Side-chain replacements in a minibinder against an archaeal exosome protein

Target, an exosome protein from a Thermoprotei archaeon: MMDMSVYLETFAHATENLSKVLEALQNLLPQSLRGRVNPVIETVKGHYDNEIAILRLELRDRDAELFIKELSSKLNDEDKRELAYSLDLRVDGSSLYLRLDKGQAYLGRARLTLRGEAIKVKLTPTIPKGSSLKEYLRKVGLLNV

Starting binder, 68 residues: QSIKRILRILRKMLIRASDENAKIIRKLMKLAESGDMEELKEEFAKDLKDDFKDDKLAEELEEVLKKQ

Folding the sequences together gives this model.
């Protein structure tokens, strides 16, 4: 049996309030995980020698499952249709890649984006024998069809 | 068509990219859309090639660009 995982990553630029970026990440988590799981923070030099904080959060097994179900409930129908339409661009092996709008996450919403600042999300569920990633996504409610 | 294929590869890269690399990828997409293939090749080699060493999508993009 393979591990189930969710990976989230986002940046906090030097001019951003780090606590607000942390809140954006926490808002995407189900209530039961908030405050219990915290990102690893790495500071790096950006393109103009400015400091950038990289926030990384990895969820495994039950925590990953809870996140995926929460994401399914947070995405609206428009974004689920976009996900279905662009699915072949987002899948690599058993993993699904998403970008969520960082500003919307701070406001407590999960919204897909290809523009602006984002929280990267990589979902790697455990796929049952004889099934597919697409069938899993449909079962958990991330795909409307 | 080559432009469609280039844009498809770039969209896959964009979804997976850091915000810093996403800015560069969006620039490459604009160049592809306007048909500026020589500038696209130059910008890819300058801005992304080293950041994406051993990246399968970047290798695929490079191969498609060689045929332009």
């Amino acid at each position: 049996m393979m591990d189930m995982s969710v990976y989230l990553e986002t940046f906090a630029h030097a001019t951003e309030n780090l606590s607000k970026v942390l809140e954006a990440l926490q808002n995407l988590l189900p209530q039961s995980l908030r405050g219990r799981v915290n990102p690893v923070i790495e500071t790096v030099k950006g393109h103009y020698d400015n400091e950038i904080a990289i926030l990384r959060l990895e969820l495994r097994d039950r925590d990953a499952e809870l996140f995926i179900k929460e994401l399914s409930s947070k995405l609206n129908d428009e974004d689920k249709r976009e996900l279905a339409y662009s699915l072949d661009l987002r899948v690599d092996g058993s993993s699904l890649y998403l970008r969520l709008d960082k500003g919307q996450a701070y406001l407590g919403r999960a919204r897909l984006t290809l523009r602006g600042e984002a929280i990267k999300v990589k979902l790697t569920p455990t796929i049952p024998k004889g099934s597919s990633l697409k069938e899993y996504l449909r079962k958990v409610g991330l795909l409307n069809v | 068509q080559s432009i469609k294929r280039i844009l498809r590869i770039l969209r896959k890269m964009l979804i997976r990219a850091s915000d810093e690399n996403a800015k560069i990828i969006r620039k490459l997409m604009k160049l592809a859309e306007s048909g500026d293939m020589e500038e696209l090749k130059e910008e890819f080699a300058k801005d992304l090639k080293d950041d994406f060493k051993d990246d399968k999508l970047a290798e695929e993009l490079e191969e498609v660009l060689k045929k332009q």

The site comprised the target's helical D88, L89 and R90, strand residues F11, Y97, R99, A118 and K120, and neighbouring loops, including L114 to E117. The binder approached it with its first two helices and their connecting loop. All structures and outcomes here were computed, not measured. Each variant was built on and compared with the reference, the best design up to that point, and replacements always refer to the binder.

1. Following R11E/R16H/S18D/A22I, predicted binding was greatly reduced. H16 still lay against target Y97 but lacked the arginine's hydrogen bond to the target L89 backbone. Binder L14 also lost its backbone bond to target R99. A new salt bridge from D18 to target K120, and packing of I22 against target R99 and R115, apparently did not compensate.

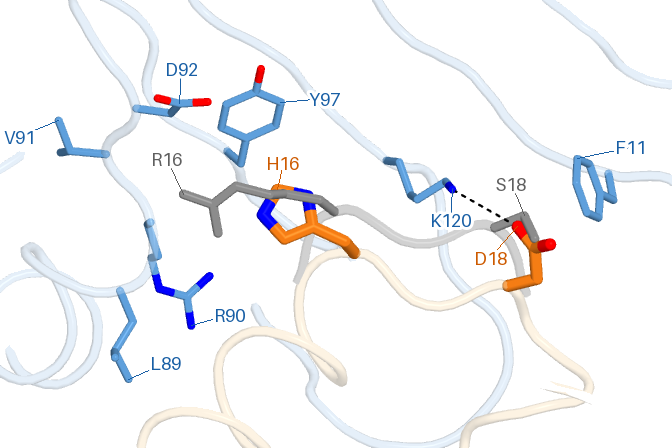
R16H and S18D near target F11, L89, Y97 and K120, with old side chains gray, new ones orange and target residues blue. Dashes in these pictures mark polar contacts in a single prediction; the text follows the consensus of the predictions, so the two can differ.

2. For R16L/R26E, the predicted binding outlook was strongly negative. Leucine preserved the contact with target Y97 but could not hydrogen-bond to L89. E26 removed a like-charge pairing with target R99 and bonded to the backbone of G116 instead of L114. Binder L14 and A17 both lost their backbone bonds to R99, suggesting that the connecting loop had shifted.

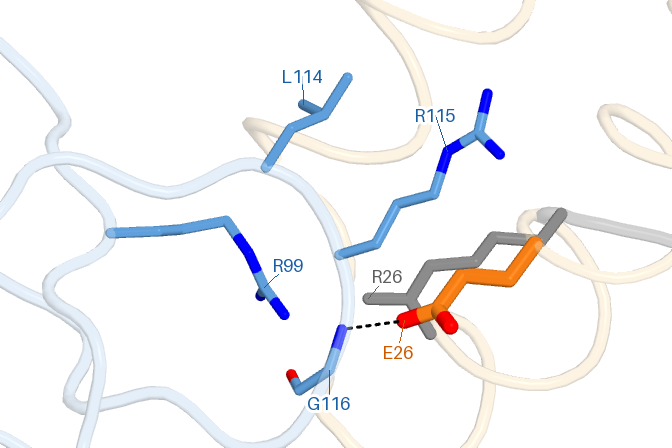
R26E beside target R99, L114, R115 and G116.

3. Given K12Y/S18E, the model expected much diminished binding. K12 had rested against target L89 and S18 against target F11. Both replacements were bulkier, but the variant could not be placed reliably, so crowding remained a guess.

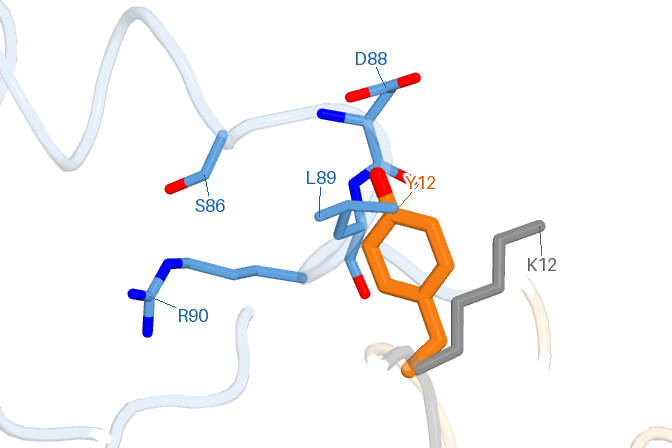
K12Y near target D88, L89 and R90, with the variant laid onto the reference pose.

4. K12E/R16W/E20Y/R26H, placed in the reference, seemed highly unfavorable to predicted binding. No dependable complex emerged. The variant gave up both arginines that had bonded to target backbone and put an acid near target D88, any of which could have contributed.

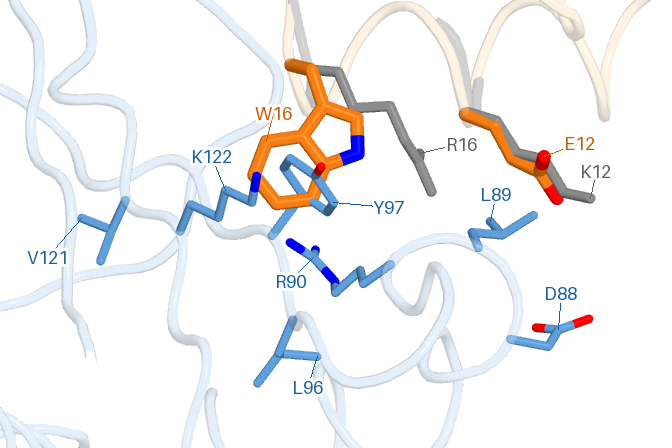
R16W and K12E near target D88, L89 and Y97, overlaid on the reference pose.

5. With E20V/R26N on the binder, predicted binding was far down. V20 still touched target F11 and N26 still touched target R115, but the bond to the target L114 backbone was gone, plausibly because asparagine is too short. Binder R16 traded its bond to the target L89 backbone for a salt bridge with D92.

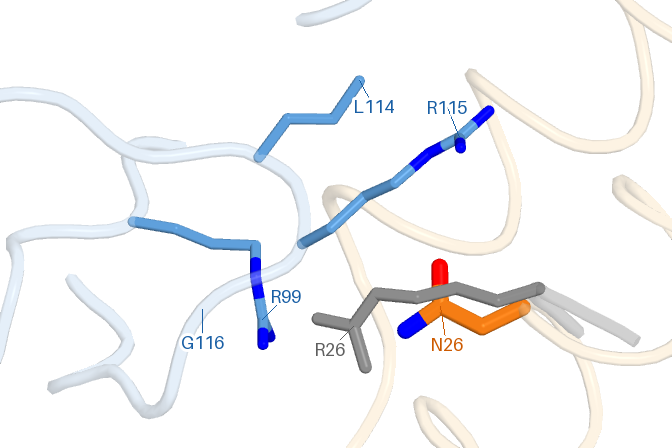
R26N beside target R99, L114 and R115.

6. Following A17G/S18N/E43V/E59A, predicted binding was reduced. G17 kept the backbone bond to target R99, N18 stayed against target F11, and the other two positions lay outside the interface. Glycine may have loosened the loop, but the contacts did not explain the decline.

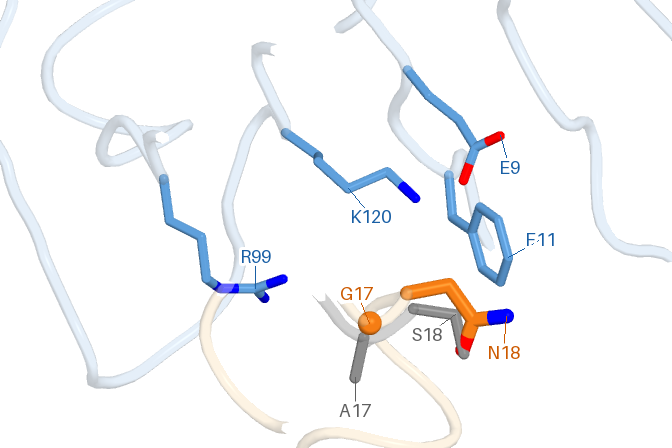
S18N and A17G near target F11, R99 and K120.

7. The modelled outlook for R16K/R26S was strongly negative. The binding geometry became uncertain. Lysine preserved the charge at 16 but not arginine's flat, multiply donating guanidinium group, while serine gave up the reach that had taken R26 to target L114. Either loss might have been responsible.

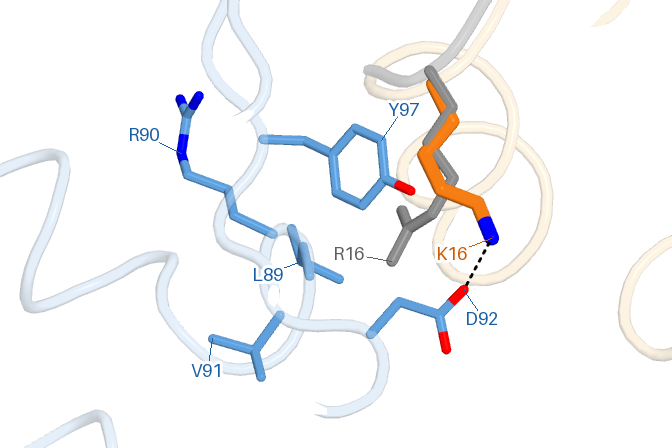
R16K near target L89, D92 and Y97.

8. Given R8M/I15F/A17R/E20N, binding was expected to be greatly diminished. The model settled on no clear arrangement. Methionine could not reproduce R8's salt bridge with target D88, phenylalanine enlarged a side chain nestled among target L89, R90 and Y97, and R17 brought positive charge toward target R99 and K120.

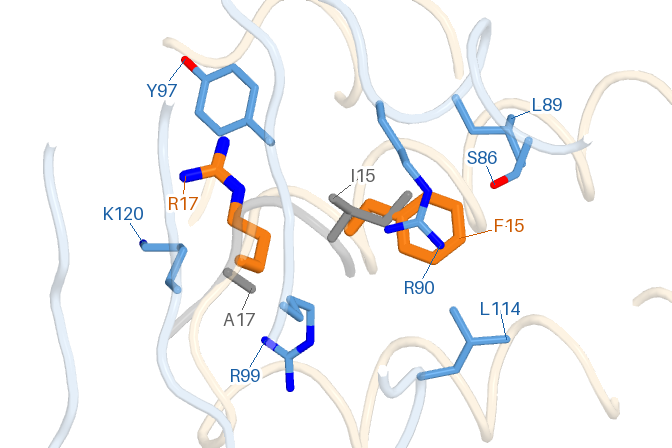
I15F and A17R near target L89, Y97, R99 and K120.

9. Q1N/S18D appeared favorable to predicted binding, and this variant became the reference. Position 1 made no lasting target contact, and D18 lay against target F11 as serine had. An acid may suit the nearby target K120, but the salt bridge seen in variant 1 did not appear, so the contacts left the gain unexplained.

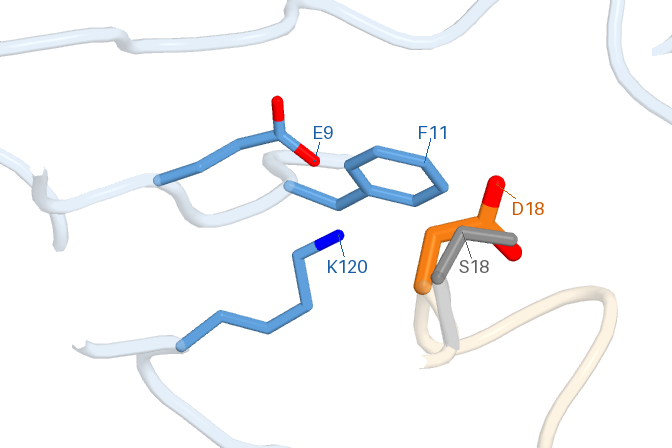
S18D near target E9, F11 and K120.

10. D19G/A22Q on the binder sent predicted binding sharply down. D19 had paired with target R99, leaned against E117 and bonded to the A118 backbone, and glycine did none of this. Q22 gained a hydrogen bond to R99, but binder L14 and R16 lost their bonds to target R99 and L89, respectively. Losing the aspartate was the likelier cause, though it was not tested alone.

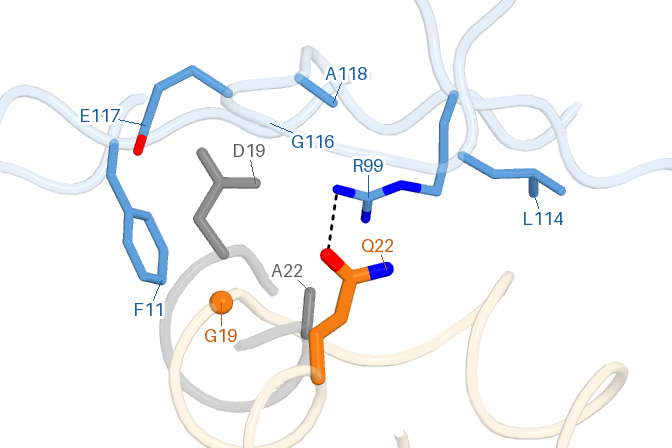
D19G and A22Q near target R99, E117 and A118.

11. Following L14K/E20F, modelled binding was greatly reduced. No trustworthy placement was found. L14 had made a hydrophobic contact with target L114 while its backbone bonded to R99, so lysine put a positive charge beside both a leucine and an arginine. Phenylalanine replaced an acid lying against target F11.

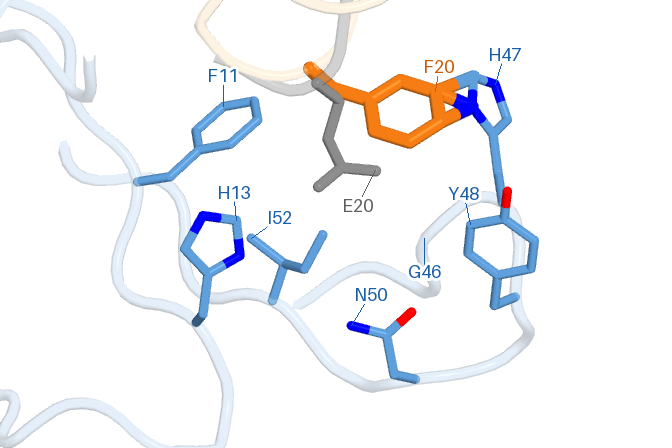
E20F near target F11, H13 and Y48.

12. For K12I/A17D/R26W/D51N, the computed outlook was strongly negative. The pose was too uncertain to interpret. The replacements altered the contact with target L89, charged the loop position bonded to target R99 and removed the arginine reaching target L114. D51 had been clear of the target.

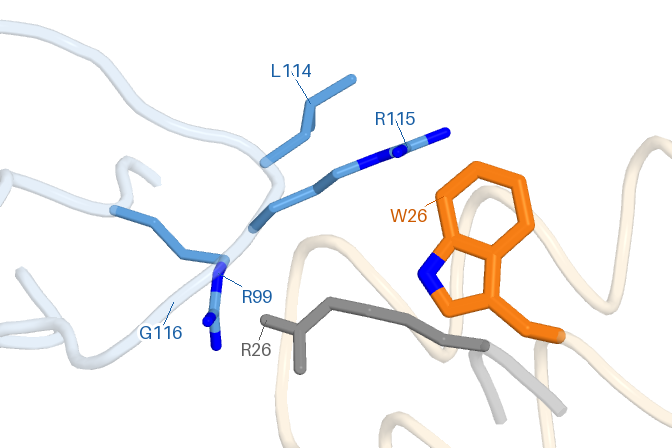
R26W beside target R99, L114 and R115.

13. Given R11I/R16W/D19E/R26H, the model expected far weaker binding. Again it could not position the binder with confidence. Besides the loss of R16 and R26, lengthening the acid at 19 may have upset its fit between target R99 and A118.

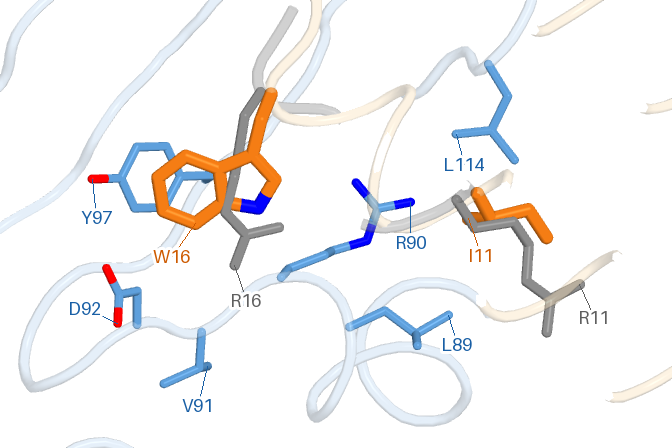
R16W and R11I near target L89, Y97 and L114.

14. E20F/N21Q/K23E/D54S seemed favorable to predicted binding, and all four replacements joined the reference. F20 only grazed target F11, and the others had no persistent target contact. The visible gain was at binder D19, which now touched and hydrogen-bonded to target H13, perhaps through a small shift of the second helix. No single replacement could be credited, but the tolerance of F20 here pointed to L14K as the trouble in variant 11.

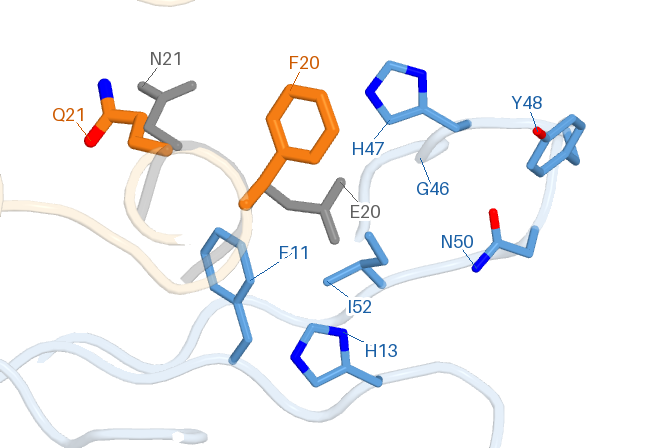
E20F and N21Q near target F11, H13 and Y48.

15. With I15Y/K56H on the binder, predicted binding was down. Tyrosine kept target L89 and R90 and reached S86 and L114, but left Y97. H56 gained a hydrogen bond to target D92. Meanwhile binder R16 switched from the target L89 backbone to D92, and binder L14 lost its bond to target R99. The larger ring may have unseated the end of the first helix.

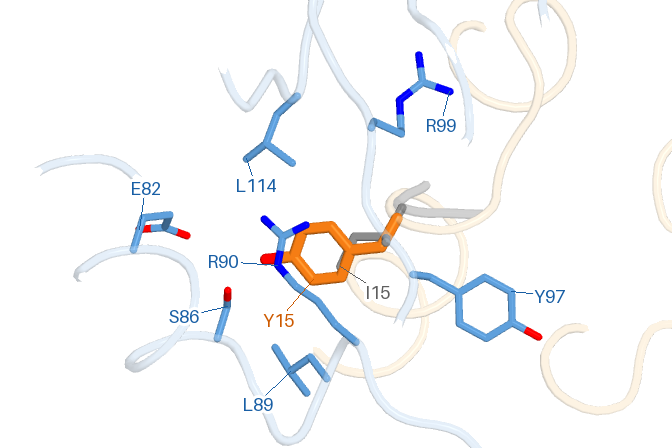
I15Y among target S86, L89, R90, Y97 and L114.

16. Following R11L/L14D/R16Q/F20L, predicted binding was much reduced. No credible pose remained to inspect. Aspartate at 14 might have complemented target R99, but it sacrificed the leucine's hydrophobic contact with target L114, and glutamine at 16 lacked arginine's length and charge.

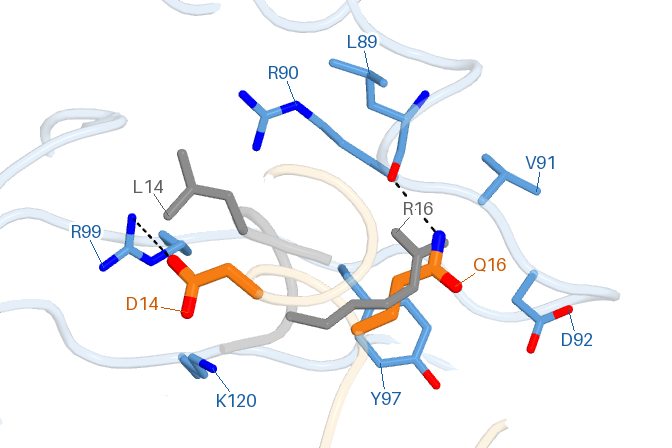
R16Q and L14D near target L89, Y97 and R99.

17. The predicted outlook for I3K/D50K was about neutral, and the reference was kept. Neither position contacted the target steadily before or after. Binder D19 lost its salt bridge with target R99 at no evident cost, suggesting that its value lay partly in its other contacts.

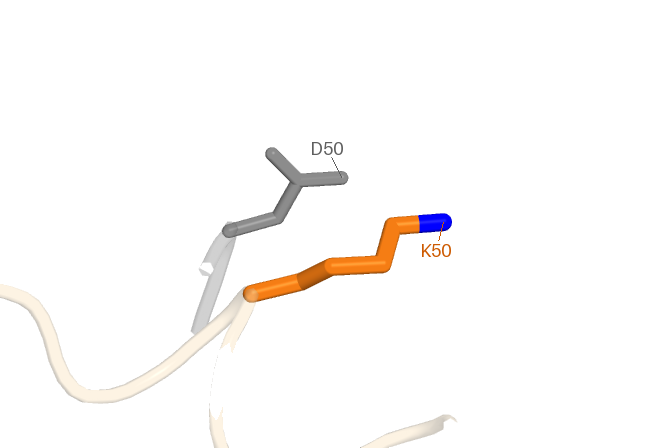
D50K, with no target residue close enough to be drawn.

18. Given R11M/Q68V, the model expected essentially unaltered binding, so neither was carried forward. Methionine retained the contact with target L89 and added one with L114, while position 68 stayed out of the interface. A long uncharged side chain thus appeared to serve as well as arginine at 11.

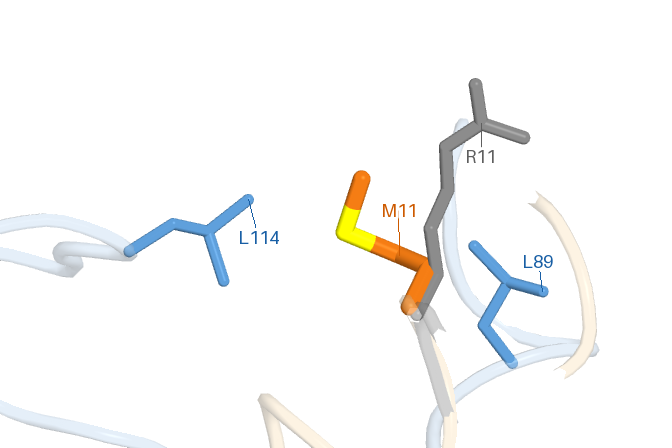
R11M beside target L89 and L114.

19. R8H/L14Y/R16E/R26H appeared highly unfavorable to predicted binding. The complex was again poorly defined. The variant removed the arginine paired with target D88 and both arginines bonded to target backbone, and enlarged the residue facing target L114, so the cause could not be narrowed.

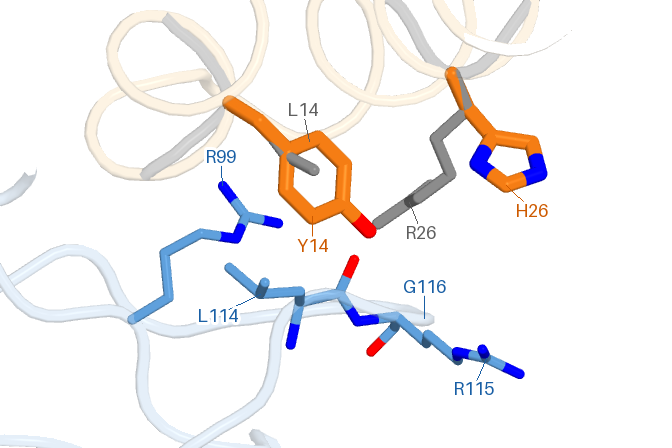
R26H and L14Y near target R99, L114 and R115, superposed on the reference pose.

The best design was variant 14, carrying Q1N/S18D/E20F/N21Q/K23E/D54S. Its interface was modelled with confidence, and it was predicted to bind better than the starting design.

Final binder: NSIKRILRILRKMLIRADDFQAEIIRKLMKLAESGDMEELKEEFAKDLKDDFKSDKLAEELEEVLKKQ

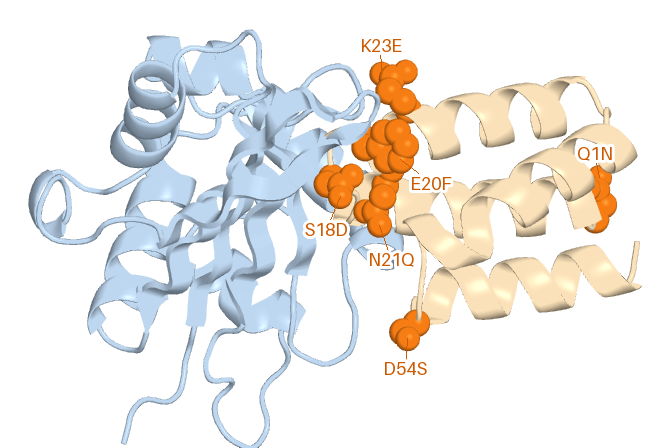
The final complex, with the target pale blue, the binder pale orange and side chains that differ from the start as orange spheres.

For this target, the predictions favored a first helix lying along target L89, with binder R8 paired to target D88, K12 against L89, and aliphatic L14 and I15 meeting target L114 and Y97, respectively. They favored arginine at binder positions 16 and 26, long enough to hydrogen-bond to the target backbone at L89 and L114, even though R26 sat close to target R99. In the loop and just beyond it, the preferred designs kept a small A17 with its backbone bonded to R99, an aspartate at 18 against target F11, and an aspartate at 19 reaching target H13, R99 and A118. Binder position 11 accepted methionine, and position 20 accepted phenylalanine.

The predictions argued against charged or aromatic residues at 14, aromatic rings at 15, and replacing R8, K12, R16, D19 or R26, although these changes always came with others and their individual costs remain inferences. New side-chain contacts did not rescue variants that had lost the hydrogen bonds involving backbone. The improvements came with those bonds intact and with changes around the edge of the interface or away from it.